The target is holo-[acyl-carrier-protein] synthase from an unclassified member of candidate division Zixibacteria.

Target sequence: MNLGLGVDIVSVPRIRKALKNNKFKNKIFTPREISYCQKRKNPEIYFAARFAAKEAVKKALAGKLKKIDWKEVEVAHNRDSSPKINLDSKVKKKLKNPKILITLSHTHEFAVAVAYLIKT

Starting nanobody, numbered sequentially like the target: DVQLVESGGGSVQAGGSLRLSCAASGRDVILLSMAWFRQAPGKEREFVVAIRSIYGRTSYADSVKGRFTISVDNAKDTVYLQMNSLKPEDTAVYYCAASEELLRRGEDYDYWGLGTQVTVSS

Predicted complex (target, then binder):
């Protein structure tokens, strides 16, 4: 059936430069994501991973929605600290409560995310 | 909405240079996929160059590689096209285009400028 798959890779240094602009940060990331990332030793790596995750999810959903805003896709965590995706309530309704798997990886130079839309 | 205003067009002899500017408003350029297209009289609009600043990725049409360079000033939300070693076949109206989608979806762009004329004489 129609499953969605998306991948994105982003430069950590480029995200670091972009984060100097507070408008960029606040447009892309939710308050919860900002709070989480800024508590980390190297926040730019965690921000880059979230940017990549949001893009990966948007790519996985591209055949189902025309446009998805950055904050409508939020990276959160399960109890076991594995990443999960929270979708804005309007997006969830349009897609009929989709199930999305996400995995993240990084180096000091790059962050990568893979998103998989499991049917519904 | 994104509004795009091109400038810097003009006439130049073959071998010369011009620099085009595209000022964007309504969105930060760093979050846009930006491109230049051109259209000569009686021809279809053709792709020239695209940039996705946040990814550090540029893509040039083969006909302009090595001669044209795209750059971005994020503080001014302005994209530049430096055109060197101009040829008569570069004569066209040059259009700035933008999309809020960073996906690779072909070359459909949501926002277009009105264009600026570039004329290259022999």
């Amino acid at each position: 059936m129609n499953l969605g798959l998306g991948v994105d890779i982003v430069s950590v240094p480029r995200i670091r430069k972009a984060l100097k602009n507070n408008k960029f940060k606040n447009k892309i990331f939710t308050p919860r994501e900002i709070s989480y990332c800024q508590k980390r030793k190297n926040p730019e790596i965690y921000f880059a991973a979230r940017f990549a995750a949001k893009e990966a999810v948007k790519k996985a959903l591209a055949g189902k929605l025309k446009k998805i805003d950055w904050k409508e896709v939020e990276v959160a965590h399960n109890r076991d600290s594995s990443p999960k995706i929270n979708l804005d309530s309007k997006v969830k309704k349009k897609l009929k409560n989709p199930k999305i798997l996400i995995t993240l990886s990084h180096t000091h130079e790059f962050a990568v995310a893979v998103a998989y839309l499991i049917k519904t | 909405d994104v509004q795009l205003v091109e400038s810097g067009g003009g006439s130049v002899q073959a071998g010369g240079s011009l620099r085009l500017s595209c000022a964007a408003s309504g969105r930060d350029v760093i979050l846009l996929s930006m491109a230049w297209f051109r259209q000569a009289p009686g021809k279809e609009r053709e792709f020239v160059v695209a940039i996705r600043s946040i990814y550090g990725r540029t893509s040039y049409a083969d006909s302009v590689k090595g001669r044209f360079t795209i750059s971005v000033d994020n503080a001014k939300d302005t994209v530049y096209l430096q055109m060197n070693s101009l040829k008569p076949e570069d004569t066209a109206v040059y259009y700035c285009a933008a999309s809020e989608e960073l996906l690779r979806r072909g070359e459909d762009y949501d926002y277009w400028g009105l264009g600026t004329q570039v004329t290259v004489s022999s």

All structures and outcomes here are computational predictions of the binding interface, not measurements.

The first candidate is Ser53Trp in the binder's CDR2, where serine only grazes target Arg14. It is expected to surpass the starting design in binding. Tryptophan lies against target Arg14 and Lys17 and makes a backbone hydrogen bond with Arg14. Its broad ring probably suits the long hydrocarbon stems of these residues. This becomes the parent sequence.

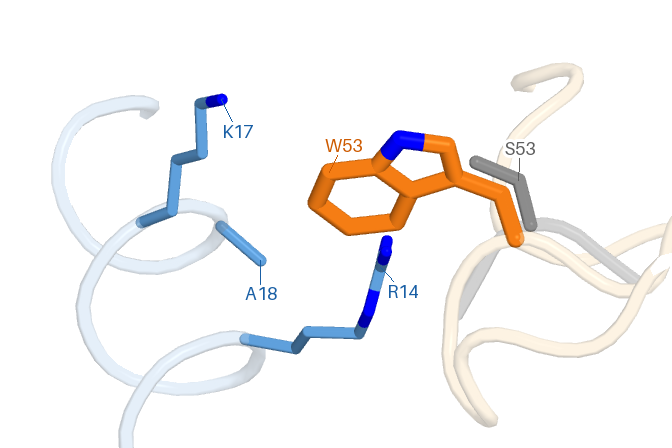
Ser53Trp near target Arg14, Lys17 and Ala18, with the old side chain gray, the new one orange and target residues blue. Only one of the repeated predictions is pictured each time, with dashes for its possible hydrogen bonds; a bond that most other predictions lack is treated as absent in the text.

Next comes Val29Phe + Glu101Gln, in CDR1 and CDR3, where neither old residue has a steady target contact. The pair renders the binder stickier in the prediction. Phe29 brushes target Lys23, and Gln101 hydrogen-bonds to the backbone of target Ile68. Either could be responsible, and both are carried forward.

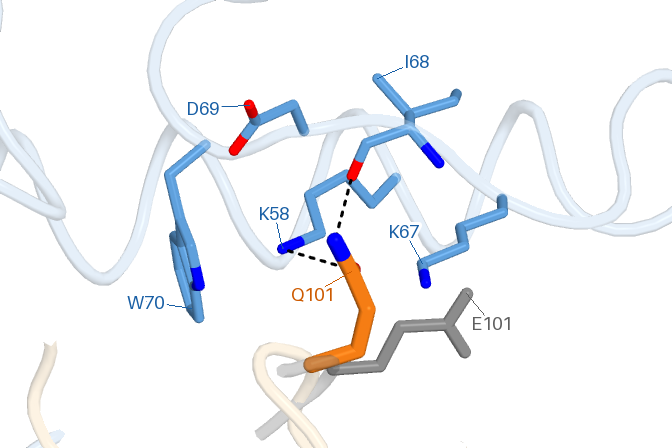
Glu101Gln near target Lys58, Lys67 and Ile68, with the old binder laid onto the new pose.

In Leu32Phe + Gly56Trp, the binder's CDR1 leucine starts out against target Phe24 and Trp70, while its CDR2 glycine skims Arg14. The predicted result is a large loss. The variant cannot be placed reliably on the target. Two bulkier side chains may crowd the interface, but their effects cannot be separated.

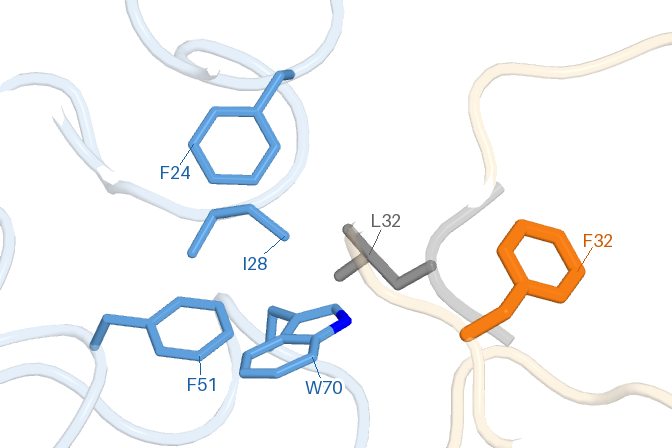
Leu32Phe with target Phe24, Ile28, Phe51 and Trp70.

Ile54Glu + Gly56Met replaces that same glycine and a CDR2 isoleucine nestled against target Ile15, Phe24 and Phe51. The resulting binder is modelled as about as tight as the parent sequence. Glu54 finds no lasting partner, Met56 only grazes target Arg14, and binder Tyr55 lets go of target Asp8. Binder Trp53 now reaches both phenylalanines, which may compensate. The pair is not kept.

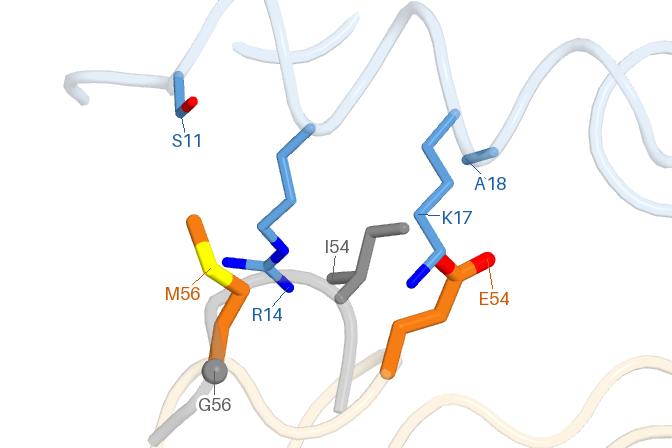
Ile54Glu + Gly56Met near target Arg14, Lys17 and Ala18, with the old binder laid onto the new pose.

Tyr55Leu changes a CDR2 residue that hydrogen-bonds to target Asp8 and rests on Asp8 and Val10. Predicted binding strength shrinks sharply, and no trustworthy pose emerges. Leucine lacks both the flat ring and the hydroxyl, a combination that probably suits this partly greasy, partly acidic strand.

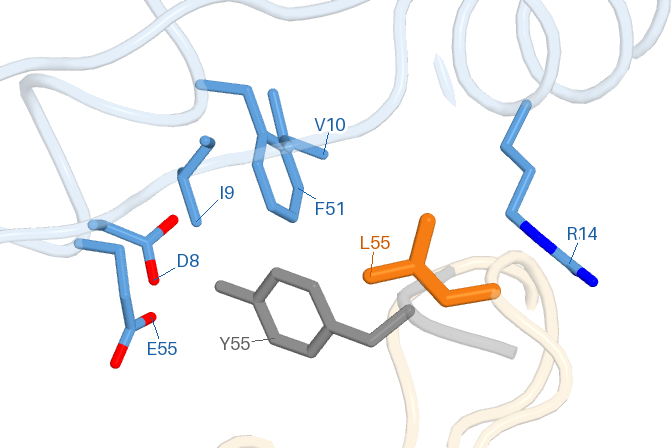
Tyr55Leu near target Asp8, Val10 and Phe51, with the variant laid onto the earlier design's pose.

Gly56Leu alone revisits the binder glycine at the edge of target Arg14. It is expected to fall far short of the parent sequence. Leucine does settle against Arg14, and salt bridges appear elsewhere, but binder Leu102 loses target Phe51 and Trp70. The branched side chain may disturb the fit in a way the flexible methionine did not, although methionine was never tried alone.

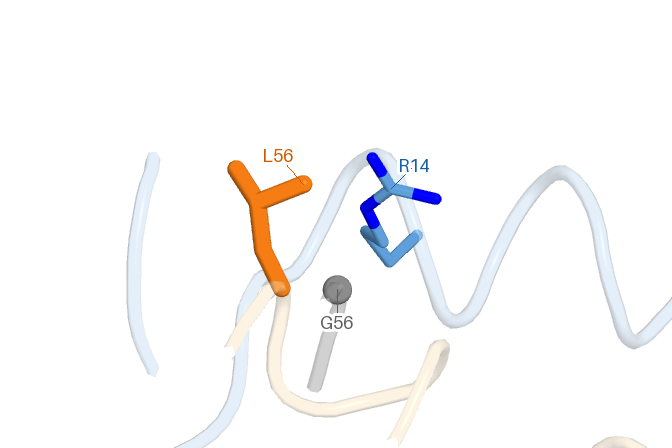
Gly56Leu beside target Arg14.

Glu100Asp shortens a CDR3 residue that leans on target Lys27, forms a salt bridge with it and makes a backbone hydrogen bond with Trp70. The substitution renders the modelled binder much stickier. Aspartate keeps all these contacts. Meanwhile, binder Asp28 gains a backbone hydrogen bond with target Lys27, binder Ile30 reaches target Ile28, and binder Ile54 reaches target Arg14. The shorter acid may let the loops sit closer, and it joins the parent sequence.

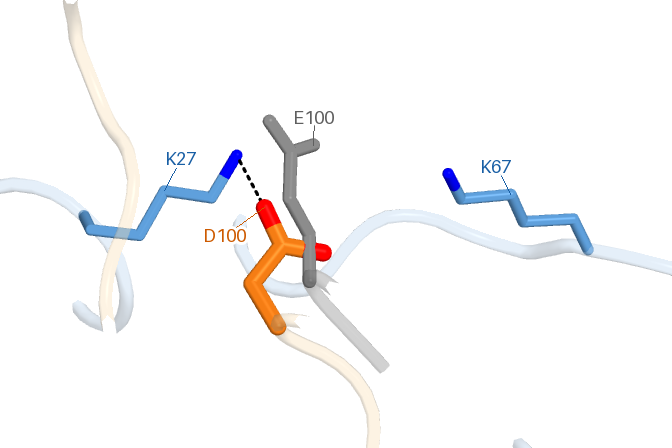
Glu100Asp with target Lys27 and Lys67.

Gln101Trp replaces a CDR3 glutamine that by now hydrogen-bonds to target Lys58 and touches Trp70. The computed verdict is a large loss. The new ring contacts target Lys58, Asp69 and Trp70, but the hydrogen bond disappears and CDR1 loses contacts with target Lys27 and Ile28. Bulk here probably pushes the neighboring loop away.

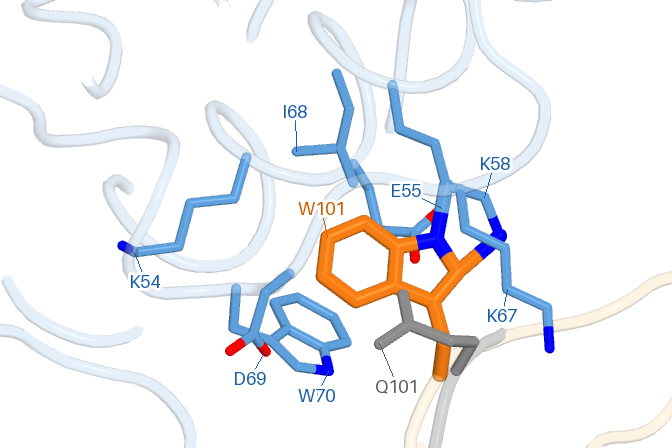
Gln101Trp among target Lys58, Lys67, Asp69 and Trp70.

Asp108Glu lengthens a CDR3 residue with no steady target contact. The variant is predicted to bind about as tightly as the parent sequence. Glutamate also stays clear of the target, and the contacts gained and lost elsewhere seem to cancel. Asp108 stays.

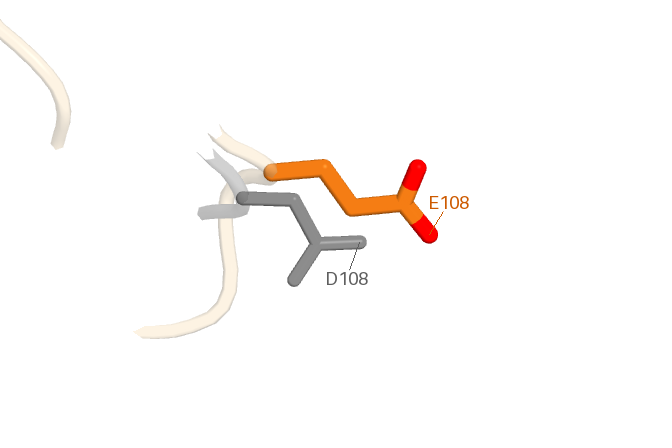
Asp108Glu, with no target residue close enough to draw.

Tyr109Phe removes the hydroxyl from the next CDR3 residue, which likewise lacks a steady target contact. Computed binding strength drops steeply. Phenylalanine makes no contact either, yet binder Asp28 and Gln101 lose their hydrogen bonds to target Lys27 and Lys58. Direct contacts do not explain this, though the hydroxyl may help hold the loop in shape.

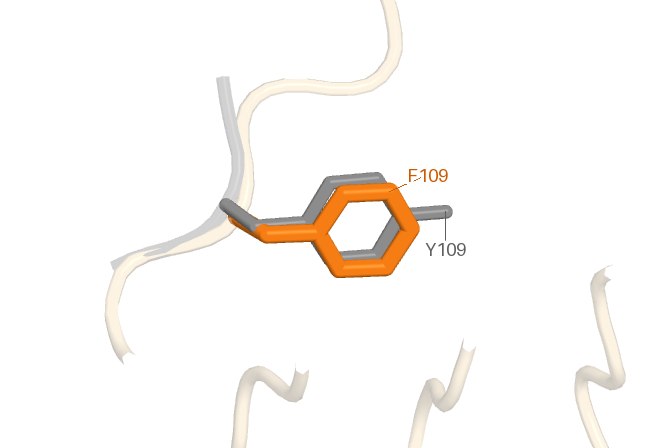
Tyr109Phe, with no target residue close enough to draw.

Ile30Val + Arg105Pro trims a CDR1 residue lying against target Lys23, Phe24, Lys27 and Ile28, and replaces a CDR3 arginine with no steady partner. The variant is expected to outdo the parent sequence. Val30 retains Phe24 and Lys27, while Pro105 stays off the target. Binder Leu32 gains target Phe51, binder Trp53 gains target Phe24, and binder Asp100 forms a salt bridge with target Lys67. A snugger CDR1, a stiffer CDR3 or less positive charge could each contribute. Both substitutions are carried forward.

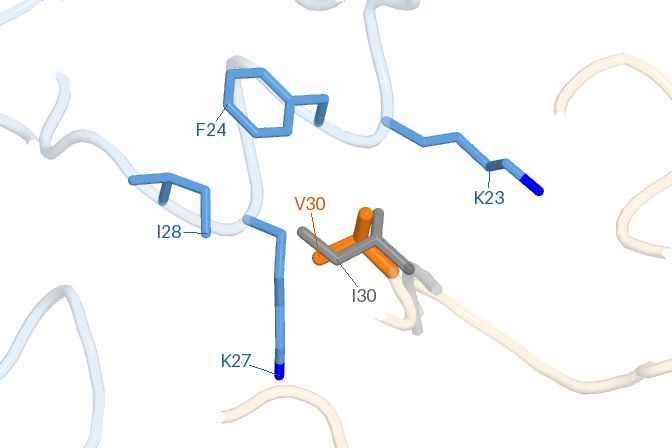
Ile30Val with target Lys23, Phe24, Lys27 and Ile28.

Tyr55Ser returns to the binder tyrosine that touches and hydrogen-bonds to target Asp8. It renders the binder far less sticky in the model. Serine merely skims target Arg14. It has a hydroxyl, but apparently too short a reach to deliver it to Asp8 or fill the ring's space.

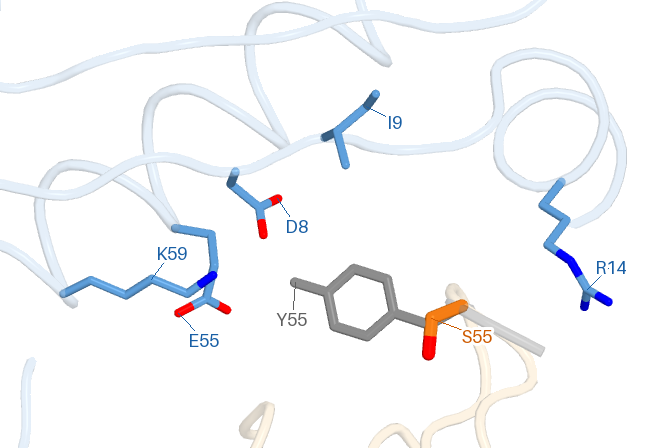
Tyr55Ser near target Asp8, Arg14 and Glu55.

Leu32Ser + Tyr55Ile changes that tyrosine along with the binder leucine now lodged against target Phe24, Phe51 and Trp70. The predicted call is a large loss, with no dependable pose. Serine offers little to an aromatic patch and isoleucine has no hydroxyl for Asp8, so either could be to blame.

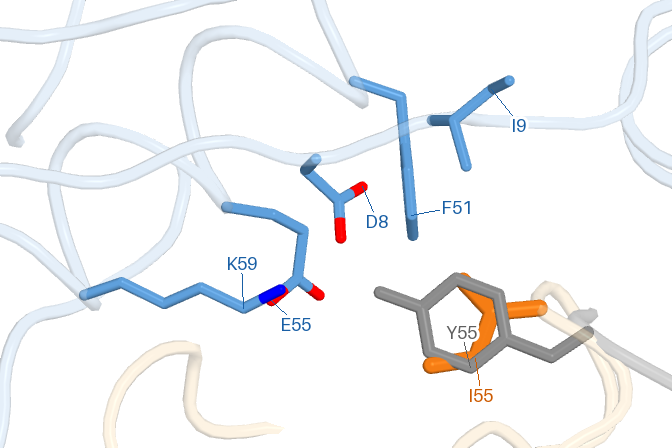
Tyr55Ile near target Asp8, Phe51 and Glu55.

Trp53Asp replaces the CDR2 ring that now covers target Ala18 and Phe24 and has a backbone hydrogen bond with Arg14. The resulting binder is predicted to be much looser than the parent sequence. Aspartate keeps the hydrogen bond and adds a salt bridge to Arg14, but gives up Ala18 and Phe24. An exposed charge pair seems a poor trade for burying hydrophobic surface.

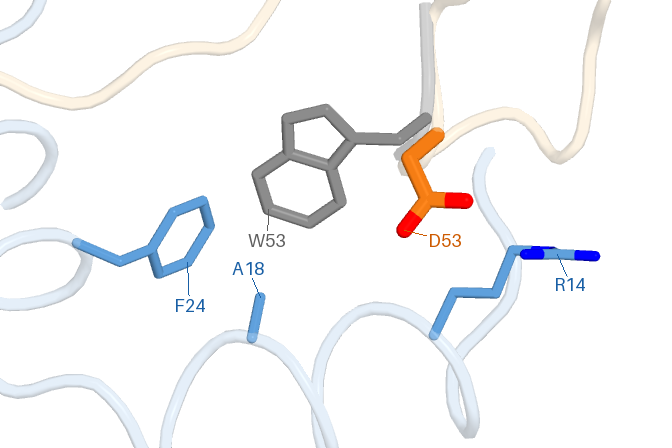
Trp53Asp with target Arg14, Ala18 and Phe24.

Leu32Asp puts an acid where the binder's leucine meets target Phe24, Phe51 and Trp70. Modelled binding strength falls sharply. Aspartate holds no steady contact, the pose shifts, and binder Trp53 leaves target Phe24. Burying a charge among aromatic rings is costly, which probably drives the rearrangement.

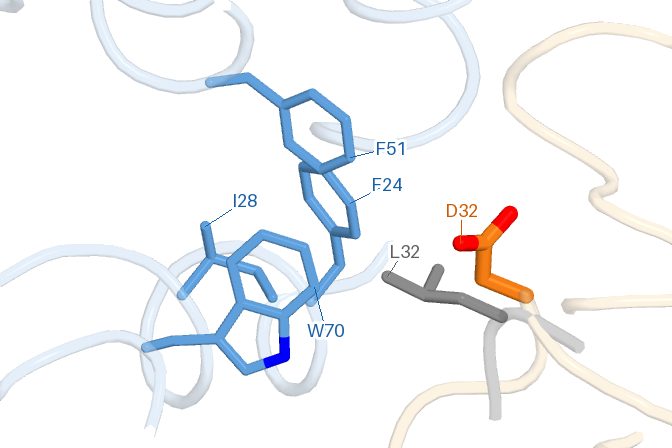
Leu32Asp with target Phe24, Ile28, Phe51 and Trp70.

Ile54Leu + Tyr55Trp alters CDR2 neighbors that contact target Ile15, Phe24 and Phe51, and target Asp8, respectively. The variant is expected to fall well short of the parent sequence. Leu54 keeps only Phe51 of its three partners, and Trp55 trades Asp8 for Val10 and Phe51. Both make backbone hydrogen bonds with target Arg14 while binder Trp53 loses its own, suggesting that the loop sits differently.

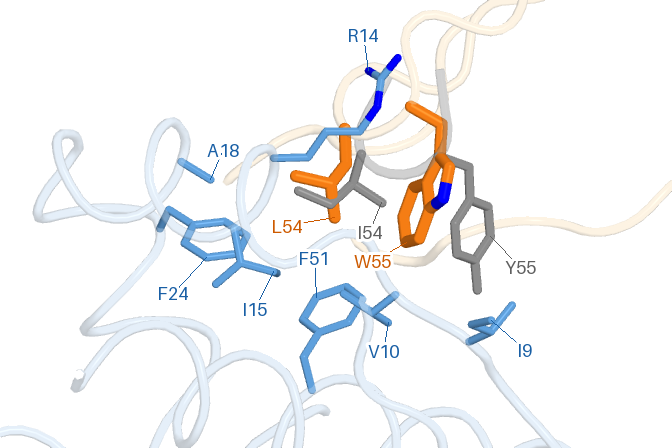
Ile54Leu + Tyr55Trp among target Val10, Arg14, Ile15, Phe24 and Phe51.

Tyr55Trp alone isolates the change to the binder's partner for target Asp8. It renders the binder much less sticky in the prediction. Tryptophan rests on target Arg14 and Phe51, with a backbone hydrogen bond to Arg14, and again abandons Asp8. This substitution could therefore account for the previous loss by itself. Since the Ile54Glu + Gly56Met candidate tolerated losing Asp8, tyrosine's shape probably matters as well as its hydrogen bond.

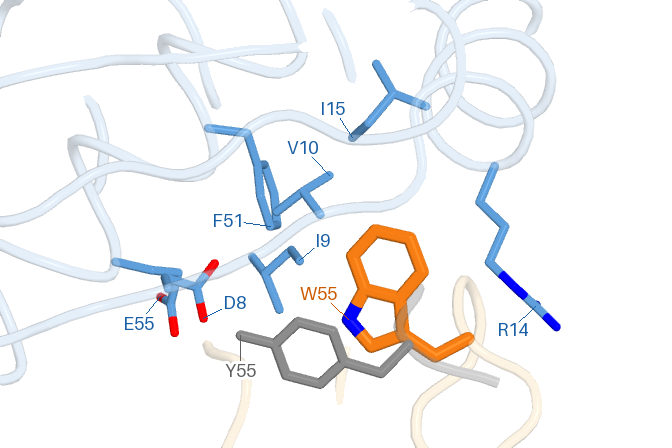
Tyr55Trp near target Asp8, Arg14 and Phe51.

The best design overall carries Val29Phe + Ile30Val + Ser53Trp + Glu100Asp + Glu101Gln + Arg105Pro. It has a confidently modelled interface and is predicted to bind far better than the starting nanobody.

Final sequence: DVQLVESGGGSVQAGGSLRLSCAASGRDFVLLSMAWFRQAPGKEREFVVAIRWIYGRTSYADSVKGRFTISVDNAKDTVYLQMNSLKPEDTAVYYCAASDQLLRPGEDYDYWGLGTQVTVSS

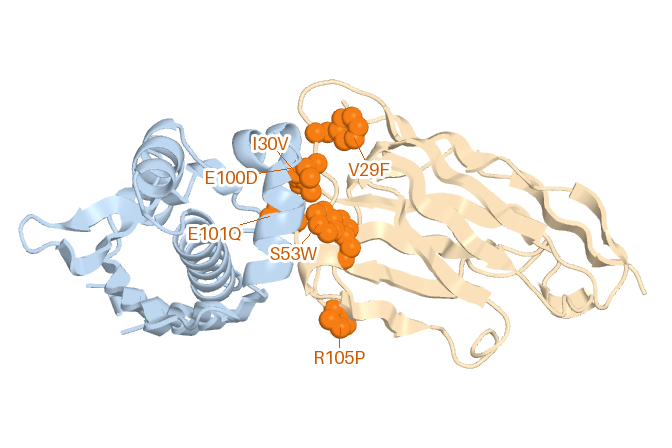
The final complex, with the target pale blue, the binder pale orange and side chains that differ from the start as orange spheres.

The predictions favor a binder that covers the target's aromatic patch of Phe24, Phe51 and Trp70 with well-fitting hydrophobic side chains. Binder Val30, Leu32, Trp53, Ile54 and Leu102 do this, with position 54 appearing more forgiving than 32 or 53. Beside the patch, they favor binder Tyr55 reaching target Asp8. Along the lysine-rich rim, they favor a short acid at binder position 100 and a slim hydrogen-bonding side chain at 101, which in the final model meet target Lys67 and Lys58, respectively. Binder Asp77 and Asp110 add salt bridges to target Lys23 and Lys67.

The predictions argue against acids at binder positions 32 and 53, leucine at 56, tryptophan at 101, and every replacement tried for Tyr55. They also favor keeping binder Tyr109, even though it makes no steady contact with the target.